Designing a nanobody against a YtkA-like domain

This site on the YtkA-like domain-containing protein from Herpetosiphon mixes acidic and aromatic side chains on its strands with polar and hydrophobic groups in its loops. Covering such a surface means displacing water, and a binder has to compensate the charged and polar groups that lose it.

The target sequence: MLLAVSITACGDNQAVQVPAPVEKTVDGVTLKLTSESPLTPNTDQTWVINVSQNGQPVDNADVYLDIDMPSMPMGQNKPLAKGEGNGNYRAQGIYTMGGAWSVSVFAEFAGKEYQANFDFNVPE

The starting binder, a nanobody (VHH) of 113 residues: DVQLQASGGGSVQAGGSLRLSCVASQNIDILTKIGWYRQVPGSQRERVALIHDDTPEYAGSVEGRFTISRDNAKNSIYLQMNNLKPEDSAVYYCRAMSRSVYWGQGTQVTVSS

All structures and binding effects here were predicted by a model, and experiments might show otherwise. Numbering runs sequentially along each chain, without an antibody scheme, and residues belong to the binder unless assigned to the target.

At the start, the binder met the target through its CDR1 and CDR3 loops and through framework residues Y37, Q44, R45, R47 and W103. In each round, a script edited the best design so far, called the reference.

Round 1 made two CDR3 edits, M to W at position 97 and R to W at position 99. M97 had rested against target D62 and L80, while R99 shared a backbone hydrogen bond with target L80. In this variant, the binder's predicted hold was far weaker. The model could not place the binder reliably, so neither edit could be singled out. The starting design remained the reference.

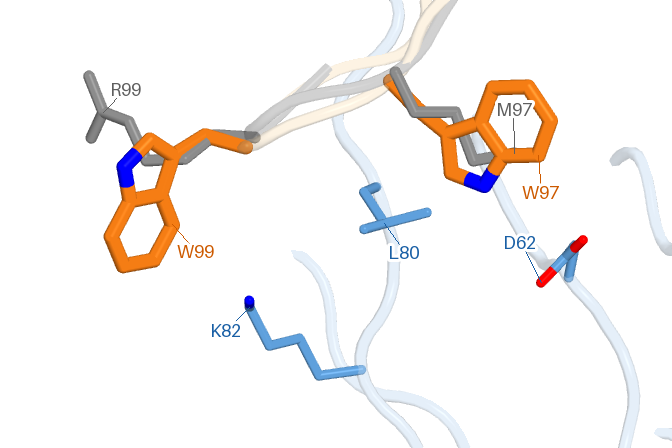
M to W at position 97 and R to W at position 99 beside target D62, L80 and K82, with old side chains gray, new ones orange and target residues blue. Only one of the repeated predictions is pictured each time, with dashes for its possible hydrogen bonds; the text goes by what most predictions agree on, which may be fewer bonds.

Round 2 changed K to T at position 33 in CDR1, where K33 had lain against target D62 and formed a salt bridge with it. The edit was a large setback for predicted binding and was dropped. No dependable bound structure emerged, but a short, neutral side chain presumably could not replace the charge pairing.

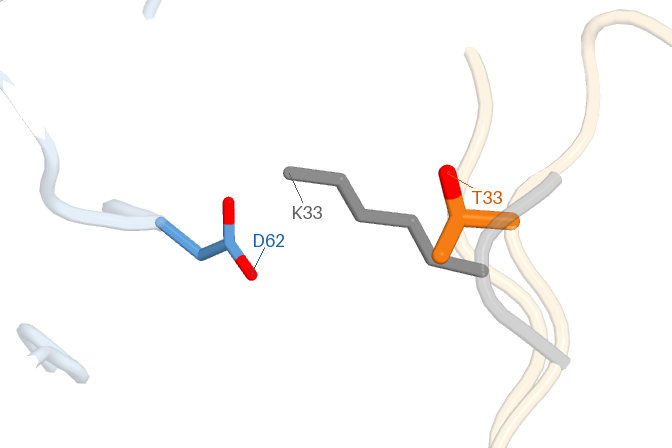
K to T at position 33, with target D62.

Round 3 changed V to E at position 101 in CDR3. V101 had contacted target Y64 and L80, with a backbone hydrogen bond to target K78. The model suggested much lower affinity, so the reference stood. The binder's placement was uncertain, though pressing a charge against those largely nonpolar side chains would probably be costly.

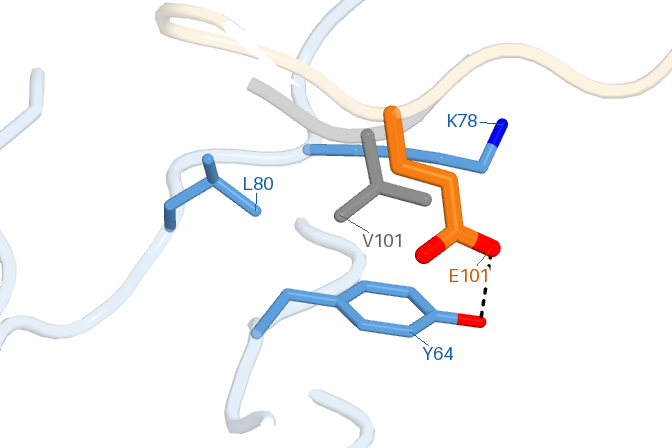
V to E at position 101, with target Y64, K78 and L80.

Round 4 changed S to F at position 100 in CDR3, where S100 had only grazed target K78, P79 and L80. The edit helped predicted binding, and this design became the reference. F100 settled against target K78 and P79, probably burying the hydrocarbon parts of those residues, which a small polar side chain had left exposed.

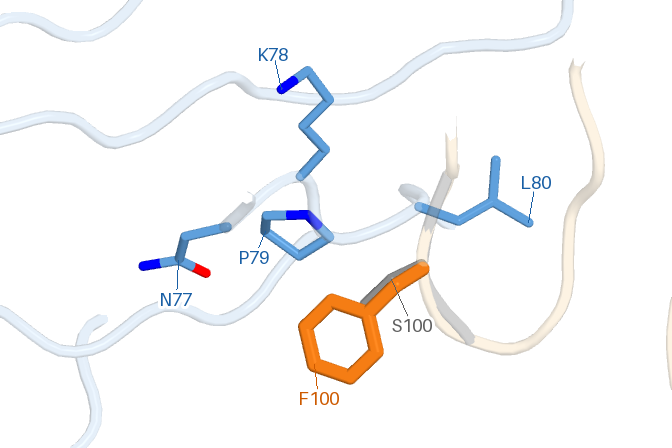
S to F at position 100, with target N77, K78, P79 and L80.

Round 5 changed M to Y at position 97, replacing the side chain that rested on target D62 and L80. Binding was expected to fall far below the new reference, and M97 stayed. Y97 kept both contacts and added a hydrogen bond to target D62, which also gained a salt bridge from binder R95. These gains did not explain the loss, although a rigid ring may have fitted less comfortably than a flexible chain.

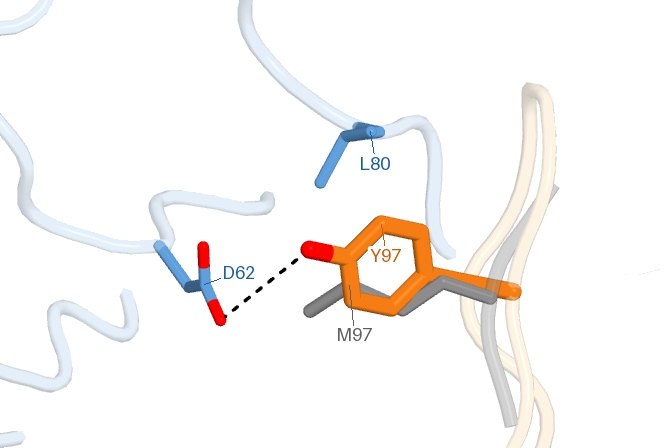
M to Y at position 97, with target D62 and L80.

Round 6 changed K to N at position 33, the salt-bridge partner of target D62. The prediction was that this greatly weakened binding, so it was discarded. N33 made no lasting contact with the target. Together with round 2, this suggested that the position needed reach and positive charge, with polarity alone being insufficient.

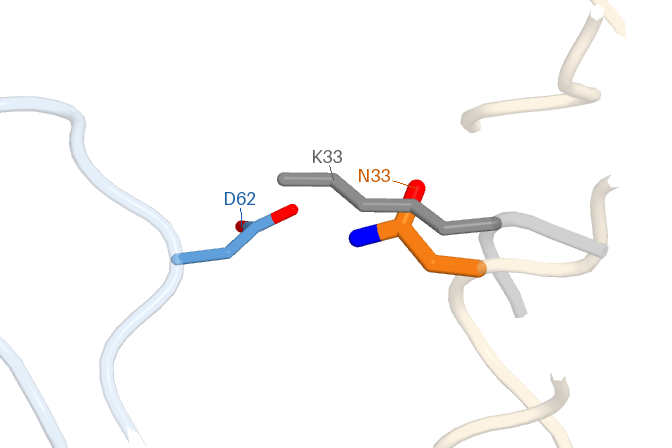
K to N at position 33, with target D62.

Round 7 changed M to F at position 97, again at the contact with target D62 and L80. This variant's modelled hold was much weaker, and the reference stood. F97 preserved the packing, while binder R95 gained salt bridges to target D62 and E113. Since F lacks the hydroxyl of Y, their shared bulky ring was the likelier problem.

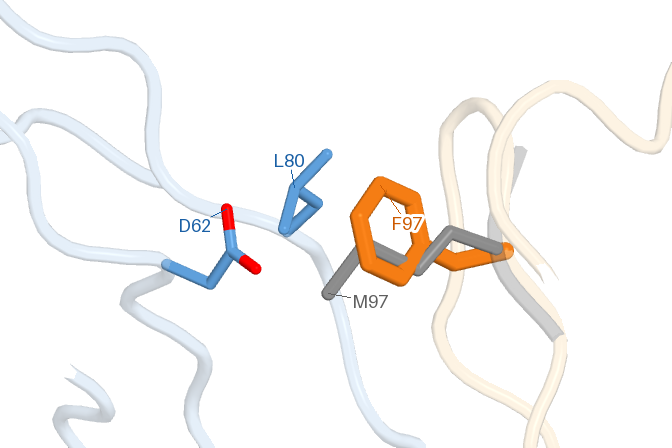
M to F at position 97, with target D62 and L80.

Round 8 changed S to E at position 98 in CDR3, where S98 had just brushed target L80. The edit was a setback for computed binding and was not kept. E98 remained equally peripheral, and binder R95 gained a salt bridge to target D62. The contacts offered no clear cause.

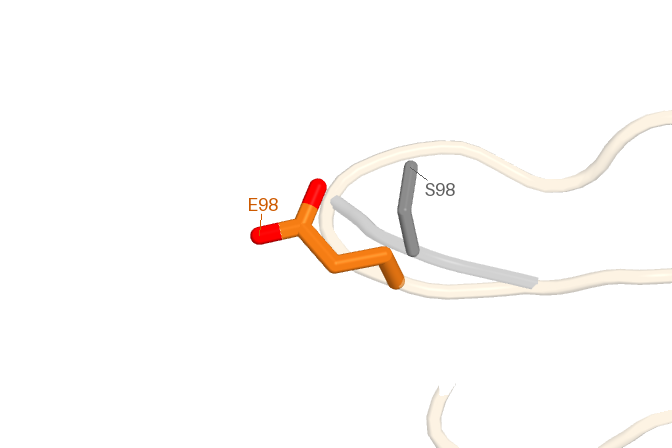
S to E at position 98, with no target residue near enough to draw.

Round 9 changed V to W at position 101, where V101 had sat against target Y64 and L80 and bonded to the backbone of target K78. The model put affinity far lower than before, so V101 stayed. No reliable arrangement of the complex was found. W may have been too large for a spot where the two backbones came so close.

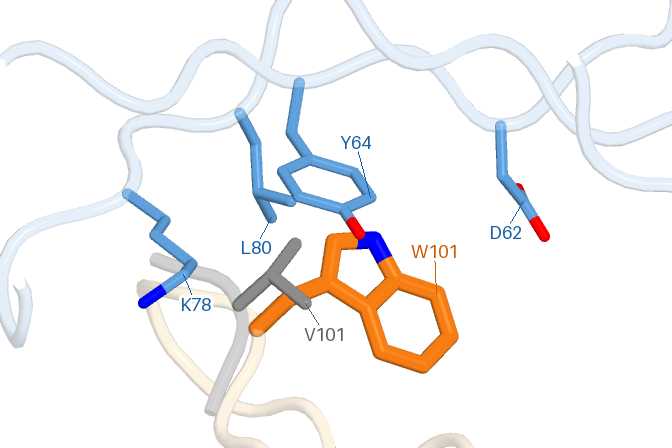
V to W at position 101, with target D62, Y64, K78 and L80.

Round 10 combined K to R at position 33 with V to S at position 101. K33 had paired with target D62, and V101 had met target Y64, K78 and L80. The pair hurt predicted binding badly and was dropped. The binding geometry was again uncertain. Loss of nonpolar packing at position 101 was a plausible cause, but the edits were not separated.

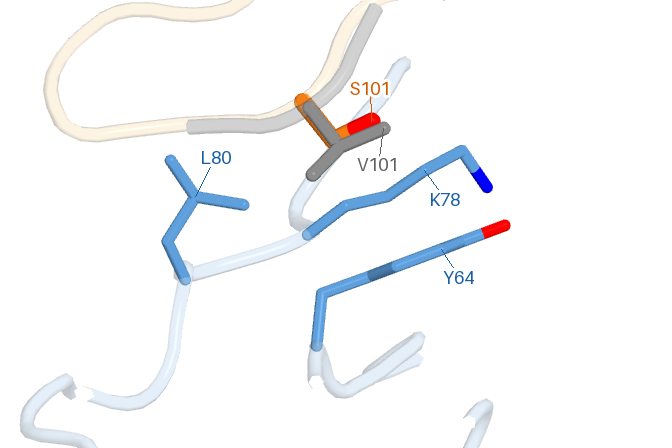
V to S at position 101, with target Y64, K78 and L80.

Round 11 combined R to K at position 95 with F to I at position 100, both in CDR3. R95 had formed a salt bridge with target E108, and F100 had covered target K78 and P79. Binding was expected to decrease sharply, leaving the reference in place. K95 bridged to target E108 and E113, and I100 kept the packing partners of F100, so the contacts did not account for the decline.

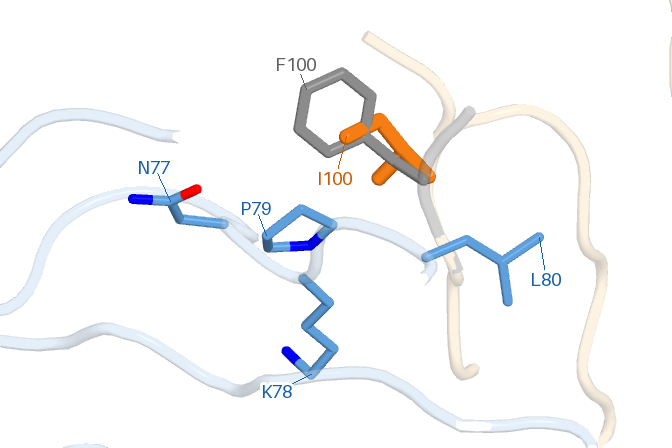
F to I at position 100, with target N77, K78, P79 and L80.

Round 12 changed F to L at position 100, replacing the ring that lay on target K78 and P79. The prediction was weaker binding, and F100 was retained. L100 packed against target P79 alone, suggesting that the broader aromatic side chain spanned this loop better.

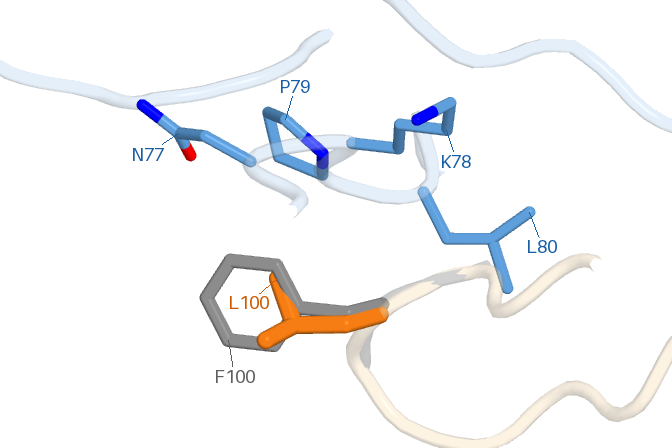
F to L at position 100, with target N77, K78, P79 and L80.

Round 13 paired K to R at position 33 with Y to L at position 102 in CDR3. K33 had bridged to target D62, while Y102 had scarcely reached target Q76. The variant's predicted hold was far weaker, and it was set aside. Both new residues kept those contacts, but hydrogen bonds disappeared between binder Q44, R45 and R47 and target D27, E113 and G111, respectively. Either edit, or both, may have shifted how the framework sat.

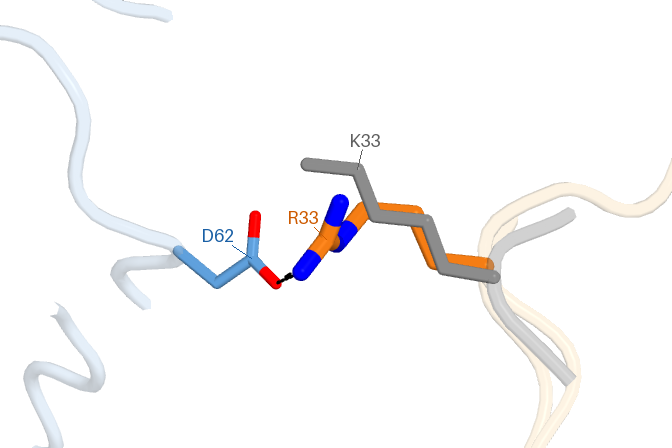
K to R at position 33, with target D62.

Round 14 combined S to Y at position 98 with Y to D at position 102. The old residues had made only glancing contact with target L80 and Q76, respectively. Together the edits were a large setback for modelled binding, and neither was kept. Contact stayed marginal at both positions, and binder R95 gained a salt bridge to target E113, leaving the loss unexplained.

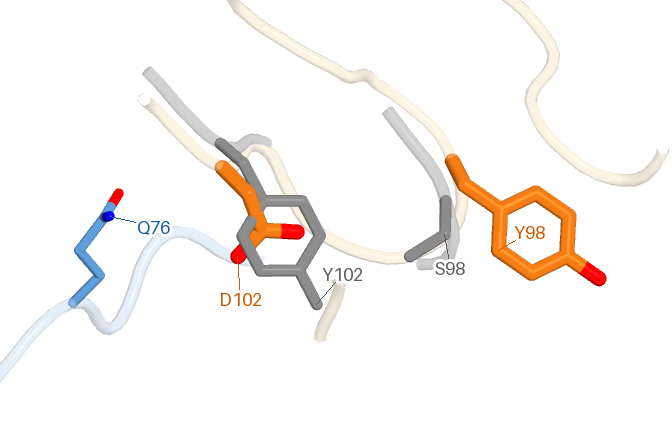
S to Y at position 98 and Y to D at position 102, with target Q76.

Round 15 changed R to S at position 95, a salt-bridge partner of target E108. The model suggested lower affinity, so R95 stayed. S95 had no stable contact with the target, and binder M97 lost its packing against target L80. Removing the charge pair probably loosened this part of CDR3.

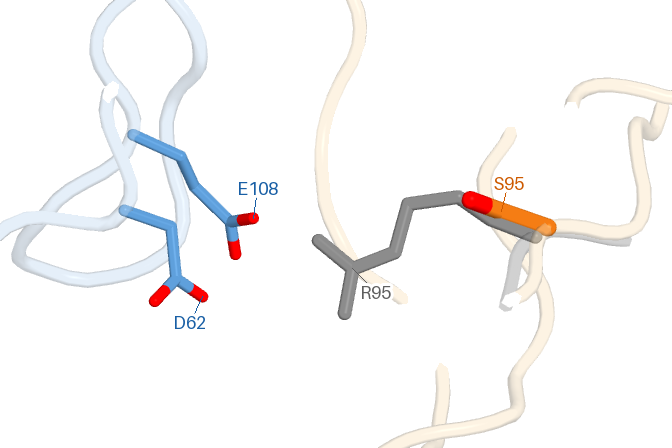
R to S at position 95, with target D62 and E108.

Round 16 changed L to F at position 31 in CDR1, where L31 had made no persistent contact with the target. The edit helped predicted binding and joined F100 in the reference. F31 had no persistent contact either, but binder R95 gained a salt bridge to target D62, while K33 stopped packing against that residue and kept its salt bridge. An indirect effect on loop shape was possible, though the same R95 bridge had also appeared in variants that fared worse.

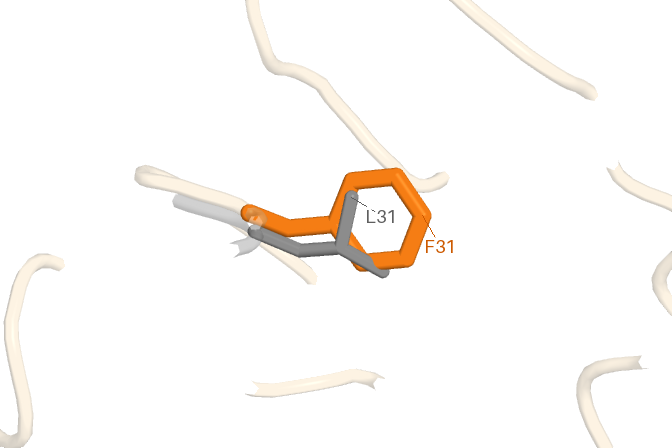
L to F at position 31, with no target residue near enough to draw.

Round 17 combined D to Q at position 29 in CDR1 with R to E at position 99. D29 had lacked a regular target partner, and R99 had bonded through its backbone to target L80. Binding was expected to increase, and both edits entered the reference. Q29 likewise found no regular partner, and E99 kept the backbone bond, which does not require a particular side-chain charge. The contacts did not explain the gain, and neither edit could be credited alone.

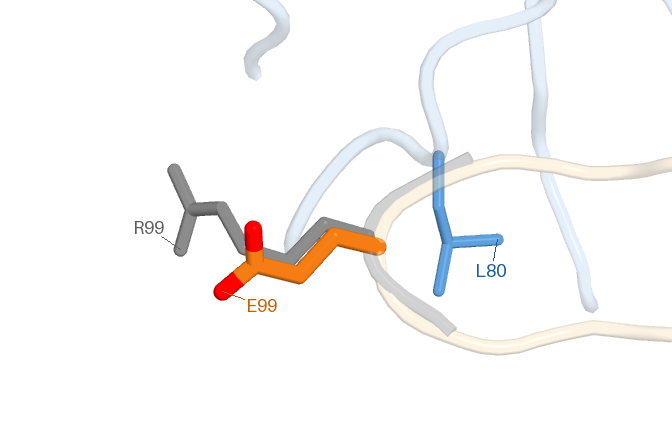
R to E at position 99, with target L80.

Round 18 changed R to L at position 95, which by then bridged to both target D62 and E108. The prediction was that this weakened binding, so the reference stood. L95 did not engage the target consistently, although binder K33 regained its packing against target D62. As with S95, the likely cost was the loss of a positive charge among acidic residues.

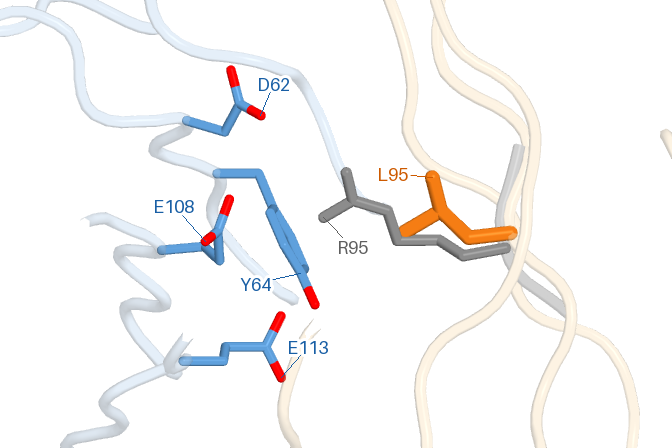
R to L at position 95, with target D62, Y64, E108 and E113.

Round 19 combined M to F at position 97 with E to Q at position 99. M97 had rested on target D62 and L80, and E99 had bonded to the backbone of target L80. This variant's computed hold was much weaker, and it was discarded. The new residues preserved all those contacts. F97 was the likelier cause, given its effect alone in round 7.

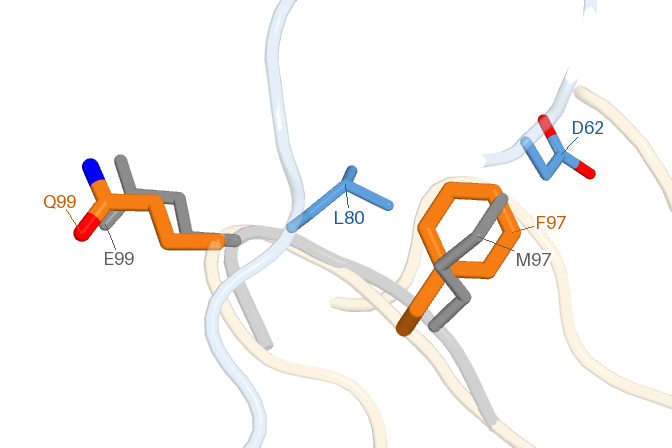
M to F at position 97 and E to Q at position 99, with target D62 and L80.

The best design overall came from round 17, with predicted binding far better than at the start and a confidently modelled interface. It carried D to Q at position 29, L to F at position 31, R to E at position 99 and S to F at position 100.

Its sequence: DVQLQASGGGSVQAGGSLRLSCVASQNIQIFTKIGWYRQVPGSQRERVALIHDDTPEYAGSVEGRFTISRDNAKNSIYLQMNNLKPEDSAVYYCRAMSEFVYWGQGTQVTVSS

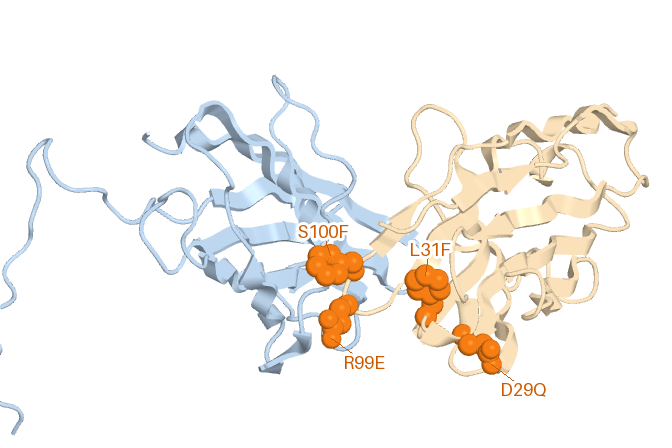
The whole final complex, with the target pale blue, the binder pale orange and side chains that differ from the start as orange spheres.

For this target, the predictions favored long, positive side chains facing the acidic strands: K33 against target D62, and R95 against target D62 and E108. Along the target's loop they favored closely fitted nonpolar residues, with flexible M97 on target D62 and L80, aromatic F100 on target K78 and P79, and compact V101 on nearby target Y64. Backbone hydrogen bonds from positions 99 and 101 to target L80 and K78 accompanied that packing. F31 and the combination of Q29 and E99 were also favored, for less clear reasons.

The framework completed the predicted interface, with Y37 meeting target E108, Q44 target D27, R45 target E113, R47 target G111, and W103 target Y64, Q76 and K78. The predictions argued for preserving those contacts and for avoiding neutral residues at positions 33 and 95, aromatic rings at 97, an acidic residue at 98, and negative charge or great bulk at 101. Extra contacts alone were a poor guide, since several variants gained salt bridges while their predicted binding fell.